The target is a ribosome hibernation promoting factor from Planctomycetota, a member of a protein family that helps bacteria keep idle ribosomes in storage.

Its sequence, which may cover just one domain, is: MPMETSSVQINISARHGHLSTGTQEKISDKVESIRRLFDRITAIQVVVDLEHRDEPSVEIKILAEHHDEFVATVKAENVLTALDGVIDKVEAQVRKFKERLKDHKATGHKHLEAPLPEIAEDEAE

The binding site combines helical target residues (G22, T23, K26, K30, V79, L80, T81 and D84) with loop residues (L50, R53, D54, E77 and N78).

The starting design is an 86-residue minibinder: SEEERREAKKKDDLSTLALNAEELVEWLQESTDIEQKKRLINNLKRAVEKFKEKHKVDDKESIELIKAINRDIKYFERLVKELEAQ

Predicted structure:
């Protein structure tokens, strides 16, 4: 379901420094694609750590209904490069989770191929 | 069109380069660690190099921005050299 009944909260913060308004807008624009990956996403949290300004660290946490958070962190030579890397990592996690979720739901029938009708899982119902 | 997409991406990447350069220059001015200044200068050079690898530098805006960044690089390289001599 691509349509949402609740808004996705996007929070961008920095530690040990500050981000210009222009950089914050770029970050917001780039993370918008994550919102569309999974309709149960409720929040996207971006934390930029500038303690080592020559190698900033960007962390993204994605909160979703009925799931623990998705988290990744990347360091790079500048914030926007690190952001691209961390987005790739969390997108991969979300896609992997969605594929696992679809496999369990989409096979509502329990017949895989049969070691002939002794399938204990089906009979336990 | 594909040409229009390339032009839009170049404009966006130029905006990104400008933001990165402004931030790096601010950090270069604030940093008191000579080795960190050297790494920040290298990061600024790499940002320019990455833009040049992706795009032709044939329009006024790109040329003027890169010229200004190269001027800043030279200034900070000289500053680091002077600080190391102390």
């Amino acid at each position: 379901m691509p349509m949402e009944t609740s808004s996705v909260q996007i929070n961008i913060s920095a530690r040990h420094g500050h981000l210009s308004t222009g950089t914050q807008e770029k970050i917001s624009d780039k993370v918008e694609s994550i919102r569309r990956l999974f309709d149960r996403i409720t929040a996207i949290q971006v934390v930029v750590d500038l303690e080592h300004r020559d190698e900033p660290s960007v962390e993204i946490k994605i909160l979703a209904e009925h799931h623990d958070e998705f988290v990744a962190t990347v360091k790079a030579e500048n914030v926007l490069t690190a952001l691209d890397g961390v987005i790739d990592k969390v997108e991969a996690q979300v896609r992997k989770f969605k594929e696992r979720l679809k496999d369990h739901k989409a096979t509502g029938h329990k017949h895989l191929e049969a070691p002939l009708p002794e399938i204990a899982e089906d009979e336990a119902e | 069109s594909e040409e229009e997409r390339r032009e839009a991406k170049k404009k966006d990447d130029l905006s990104t380069l400008a933001l990165n350069a402004e931030e790096l220059v601010e950090w270069l001015q604030e940093s008191t660690d000579i080795e960190q200044k050297k790494r920040l200068i290298n990061n600024l050079k790499r940002a320019v190099e990455k833009f040049k690898e992706k795009h032709k530098v044939d329009d006024k805006e790109s040329i003027e921005l890169i010229k200004a960044i190269n001027r800043d690089i030279k200034y900070f390289e000289r500053l680091v050299k002077e600080l190391e001599a102390q």

On the binder's first helix, T16, L19, N20 and W27 lie against the target, flanked by salt bridges from D12 and E30. Its second helix faces target D54 and E77. Each candidate below changes the working design, meaning the best one so far, and is compared with it. All structures and outcomes here are computed from models of the interface, not measured.

The first candidate is T16D/E22K, both on the first helix, where T16 rests against target L80 and E22 has no lasting contact. The pair is strongly favored by the calculation and becomes the working design. D16 keeps the L80 contact and forms salt bridges with target K26 and K30, despite the nearby negative charge of target D84. K22 finds no partner, so the bridges probably explain the gain, though neither swap is tested alone.

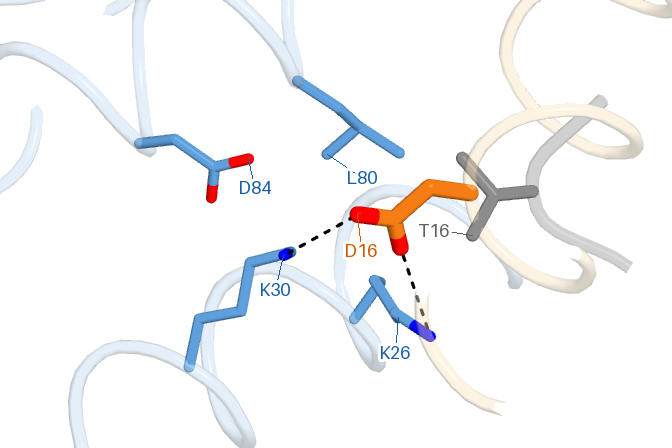
T16D with target K26, K30, L80 and D84, showing the old side chain in gray, the new in orange and target residues in blue. Throughout, dashed lines are the polar contacts of just the one model drawn; the text goes by what most predictions agree on, which may be fewer bonds.

L40F changes a second-helix leucine that sits against target D54. It underperforms in silico. The phenylalanine reaches target R53 as well as D54, but its ring may be too bulky to settle comfortably against this loop.

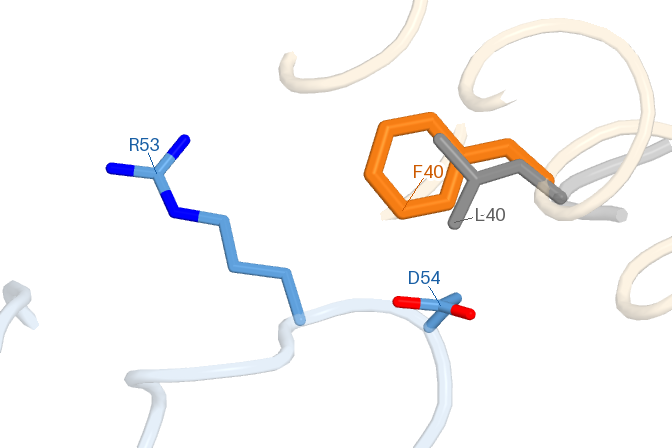
L40F beside target R53 and D54.

Q36R replaces a glutamine one turn away that only grazes target D54 in the working design. The calculation disfavors it, even though the arginine forms a salt bridge with D54. Binder R39 already pairs with that aspartate, so another positive charge may bring more crowding than attraction.

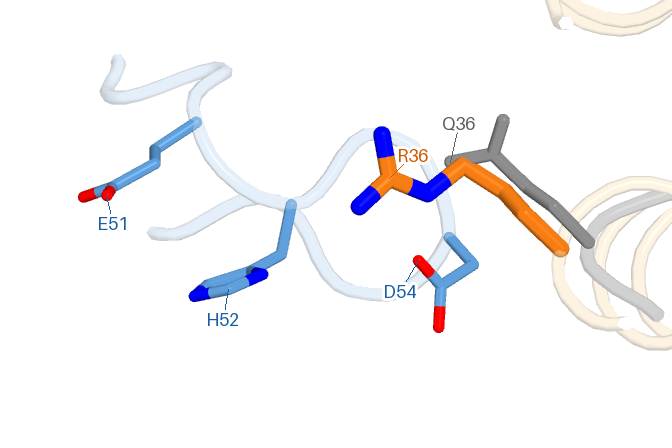
Q36R with target E51, H52 and D54.

E23W/L40K alters both helices: E23 hydrogen-bonds to target S20 and T23, while L40 leans on target D54. This candidate underperforms badly in silico, and the model cannot place the binder reliably. Either the large tryptophan or the newly charged position 40 could be responsible.

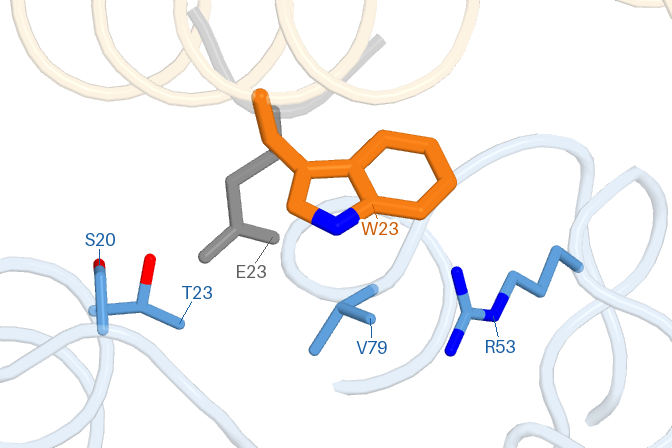
E23W, overlaid on the earlier design's pose, with target S20, T23, R53 and V79.

D16S/E23K replaces the aspartate that bridges target K26 and K30, along with the glutamate bonded to target S20 and T23. It is predicted to destabilize the complex greatly. The binder adopts a different pose, with S16 against target H66 and K23 against target L63. Losing negative charge may release the first helix from the target's lysines, but the two swaps cannot be separated.

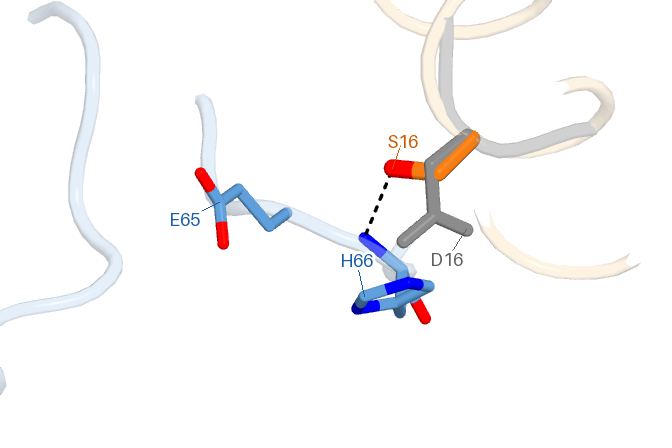
D16S near target E65 and H66, with the old binder overlaid on the new pose.

W27F trims the first-helix aromatic residue that lies against target L50 and R53. It outperforms the working design in silico and is carried forward. Phenylalanine keeps both contacts, and binder Q36 now settles against target D54. A smaller, wholly nonpolar ring may let the neighboring surfaces fit more closely.

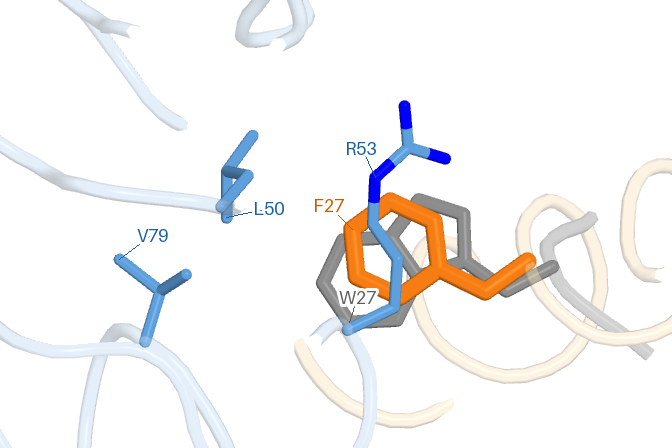
W27F with target L50, R53 and V79.

L19K changes a first-helix leucine nestled among target G22, K26 and L80. The calculation strongly disfavors the swap. The pose shifts, and the lysine touches only K26. A hydrophobic contact has been traded for a positive charge beside another positive charge, which likely accounts for the loss.

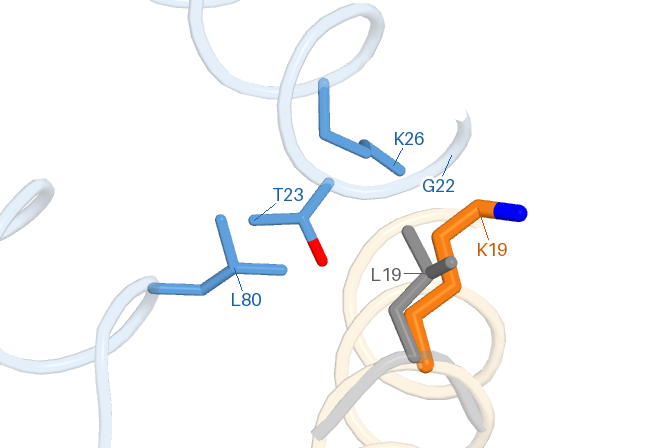
L19K with target G22, T23, K26 and L80.

F27Y adds a hydroxyl to the ring that contacts target L50 and R53. This is predicted to destabilize the complex. Tyrosine holds on to R53 but loses L50, suggesting that a polar tip is poorly suited to the surface around that leucine.

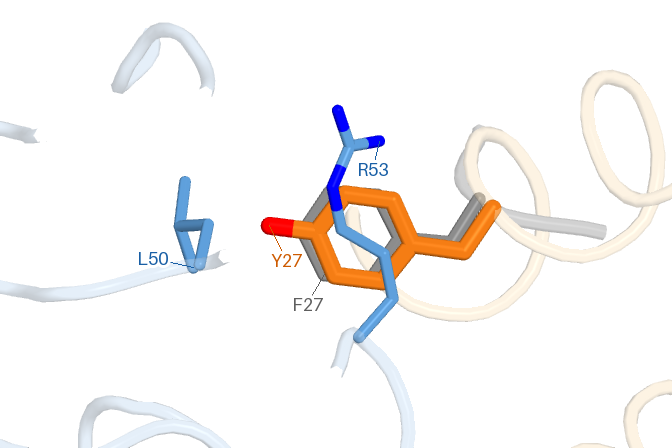
F27Y beside target L50 and R53.

L79N sits on the binder's third helix, where the leucine makes no regular contact with the target. The calculation is indifferent, and the swap is not kept. Asparagine also stays clear of the interface, though this says little about its effect on the binder's own folding.

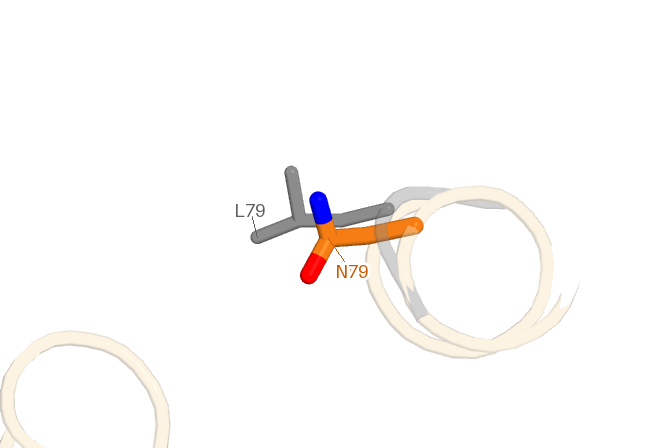
L79N, with no target residue near enough to draw.

E23S shortens a glutamate that now lies against target V79. The candidate performs about the same in silico, so E23 stays. Serine only brushes target T23, while binder N20 gains a hydrogen bond to the backbone of target L80, perhaps offsetting the lost contact.

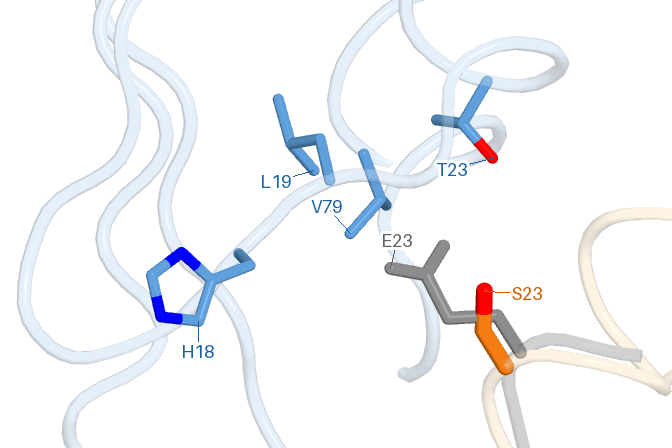
E23S with target H18, L19, T23 and V79.

E23L/A47D changes that same neighbor of target V79, plus a second-helix alanine that skims target N78. The pair is heavily disfavored by the calculation. L23 still meets V79, while D47 hydrogen-bonds to N78 but lies close to the negative charge of target E77. Repulsion there is a plausible cause, although A47D is not tested alone.

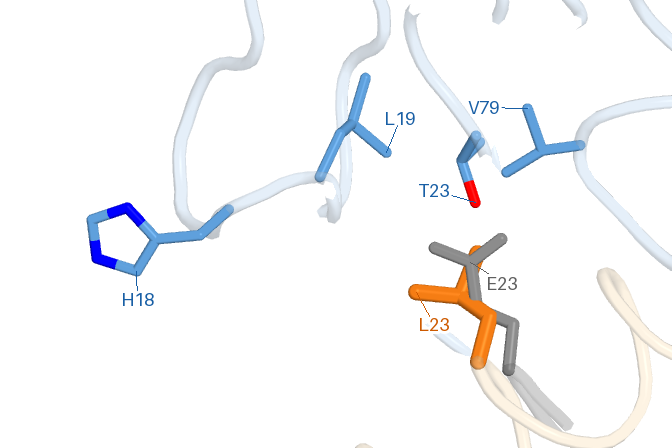
E23L with target H18, L19, T23 and V79.

N20T replaces a first-helix asparagine that hydrogen-bonds to target N78 and touches both N78 and L80. The swap is predicted to stabilize the complex and joins the working design. Threonine simply rests on N78, but binder E23 gains a hydrogen bond to the backbone of target V79. The compact side chain may let the helix seat better, even with fewer contacts of its own.

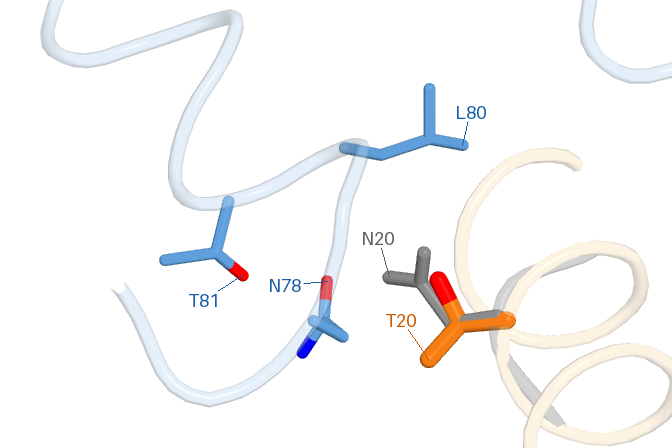
N20T with target N78, L80 and T81.

S15E puts an acid in place of a first-helix serine hydrogen-bonded to target K26. Predicted stability hardly moves, and serine is retained. The glutamate does form a salt bridge with K26, but that lysine already has acidic partners on the binder, so another may add little.

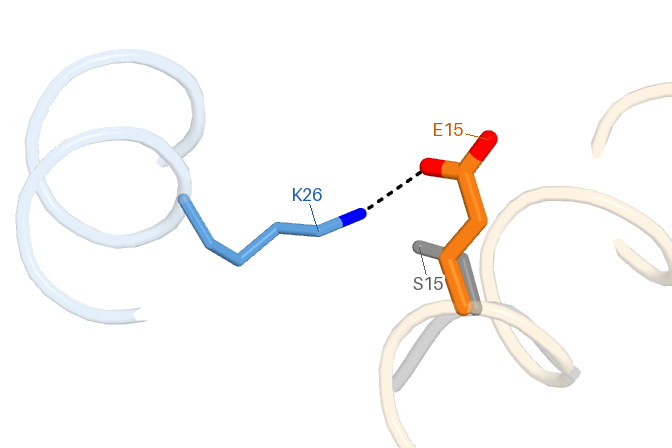
S15E beside target K26.

T20H exchanges the threonine resting on target N78 for a ring. It underperforms by a wide margin in silico. Histidine still touches N78, but binder E23 moves from target V79 to target S20, and binder F27 loses target L50. A new salt bridge from binder D12 to target K30 does not compensate. The larger residue seems to disturb the fit along the helix.

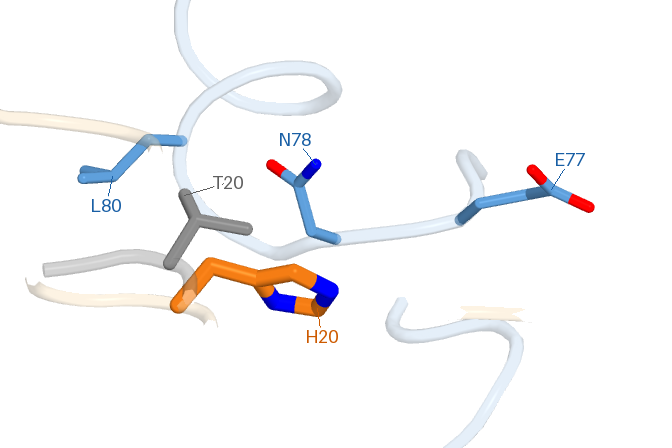
T20H with target E77, N78 and L80.

E23G removes the side chain that lies against target V79 and bonds to its backbone. The calculation finds little difference, and the working design stands. Glycine makes no lasting contact, which suggests that the glutamate's interactions contribute little overall.

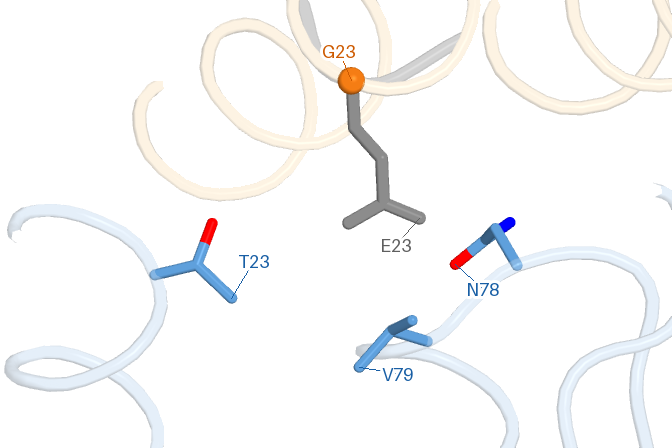
E23G with target T23, N78 and V79.

E23Q/L24Q changes the glutamate at target V79 and the adjacent binder leucine, which lightly touches target E77. The result is roughly a tie in silico, and neither swap is kept. Q23 brushes target H18 and L19, while Q24 brushes target R53, E77 and N78. Such glancing contacts probably matter little.

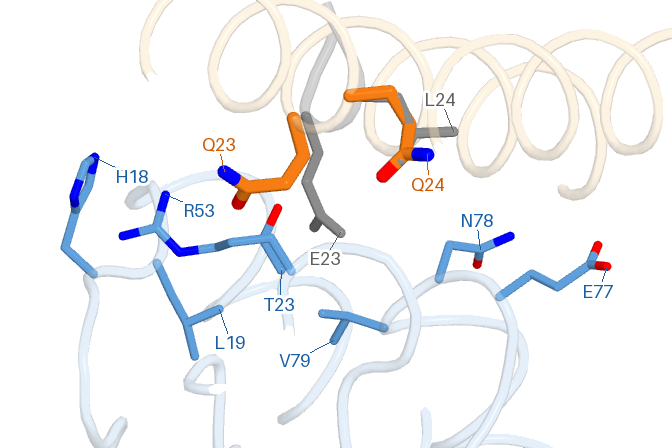
E23Q/L24Q with target H18, L19, T23, R53, E77, N78 and V79.

R39K replaces the second-helix arginine that lies along target D54 and forms a salt bridge with it. The complex is predicted to be about as stable as before, so arginine remains. Lysine keeps the contact without the bridge, hinting that this particular ion pair is dispensable.

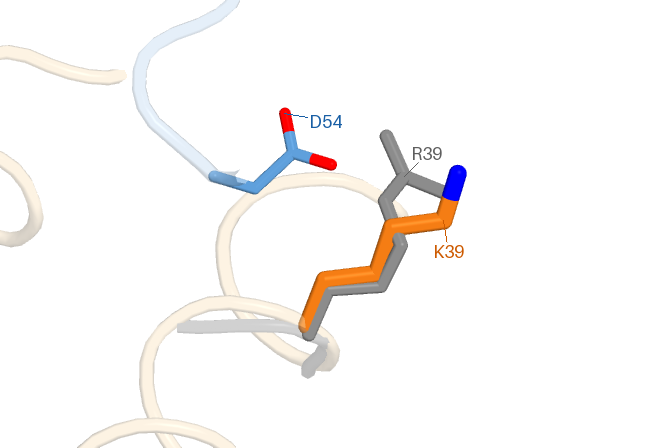
R39K beside target D54.

L40F comes up again, now in a design carrying F27 and T20, with the leucine still against target D54. The calculation strongly disfavors it. The ring again contacts target R53 and D54, and binder D12 gains a bridge to target K30, but binder E23 loses target V79 and binder F27 loses target L50. These changes resemble those of T20H, as though extra bulk at either position unseats the first helix.

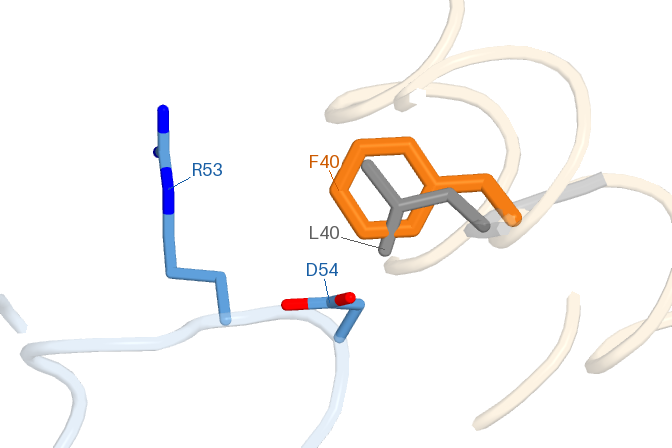
L40F with target R53 and D54.

L40E places an acid at the same position next to target D54. It is predicted to destabilize the complex severely, and no reliable pose emerges. There are no contacts to interpret, but repulsion from D54 and the loss of a nonpolar surface are both plausible causes.

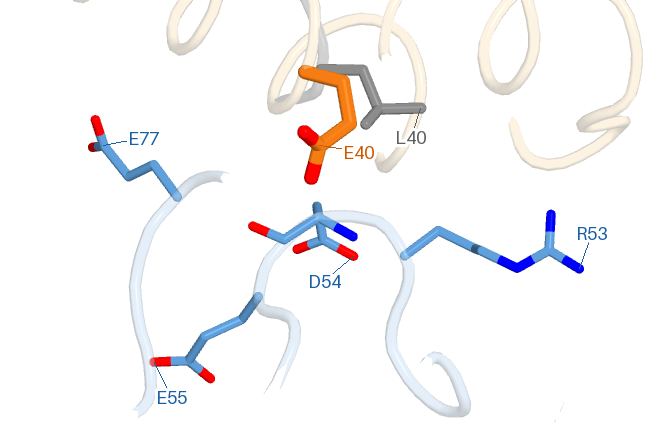
L40E, overlaid on the earlier design's pose, with target R53, D54, E55 and E77.

The best design overall carries T16D/N20T/E22K/W27F. It far outperforms the starting design in silico, and its interface is predicted with confidence.

Its sequence is: SEEERREAKKKDDLSDLALTAKELVEFLQESTDIEQKKRLINNLKRAVEKFKEKHKVDDKESIELIKAINRDIKYFERLVKELEAQ

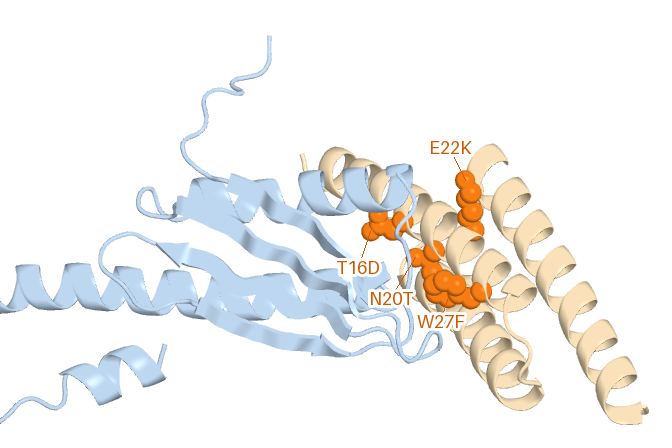
The final complex, with the target in pale blue, the binder in pale orange and side chains that differ from the start as orange spheres.

For this target, the predictions favor a first helix that combines well-placed negative charge with close, modestly sized packing. That means an aspartate at binder position 16 facing target K26 and K30, a leucine at 19 against target G22, K26 and L80, a compact threonine at 20 on target N78, and a plain phenylalanine ring at 27 over target L50 and R53. Binder D12 and S15 add polar contacts to target K26, and binder E30 pairs with target R53.

On the second helix, the predictions favor leucine at 40 beside target D54, which binder Q36 and R39 also contact. Binder N43 bonds to the backbone of target D54 and E77, and binder R46 pairs with E77, though neither position is varied here. Binder position 23 tolerates serine or glycine, and 39 tolerates lysine.

The calculation argues against bulky rings at binder positions 20 and 40, lysine at 19, a hydroxyl on the ring at 27, an acid at 40, and probably an acid near target E77. Extra salt bridges to target residues that already have partners bring no predicted gain.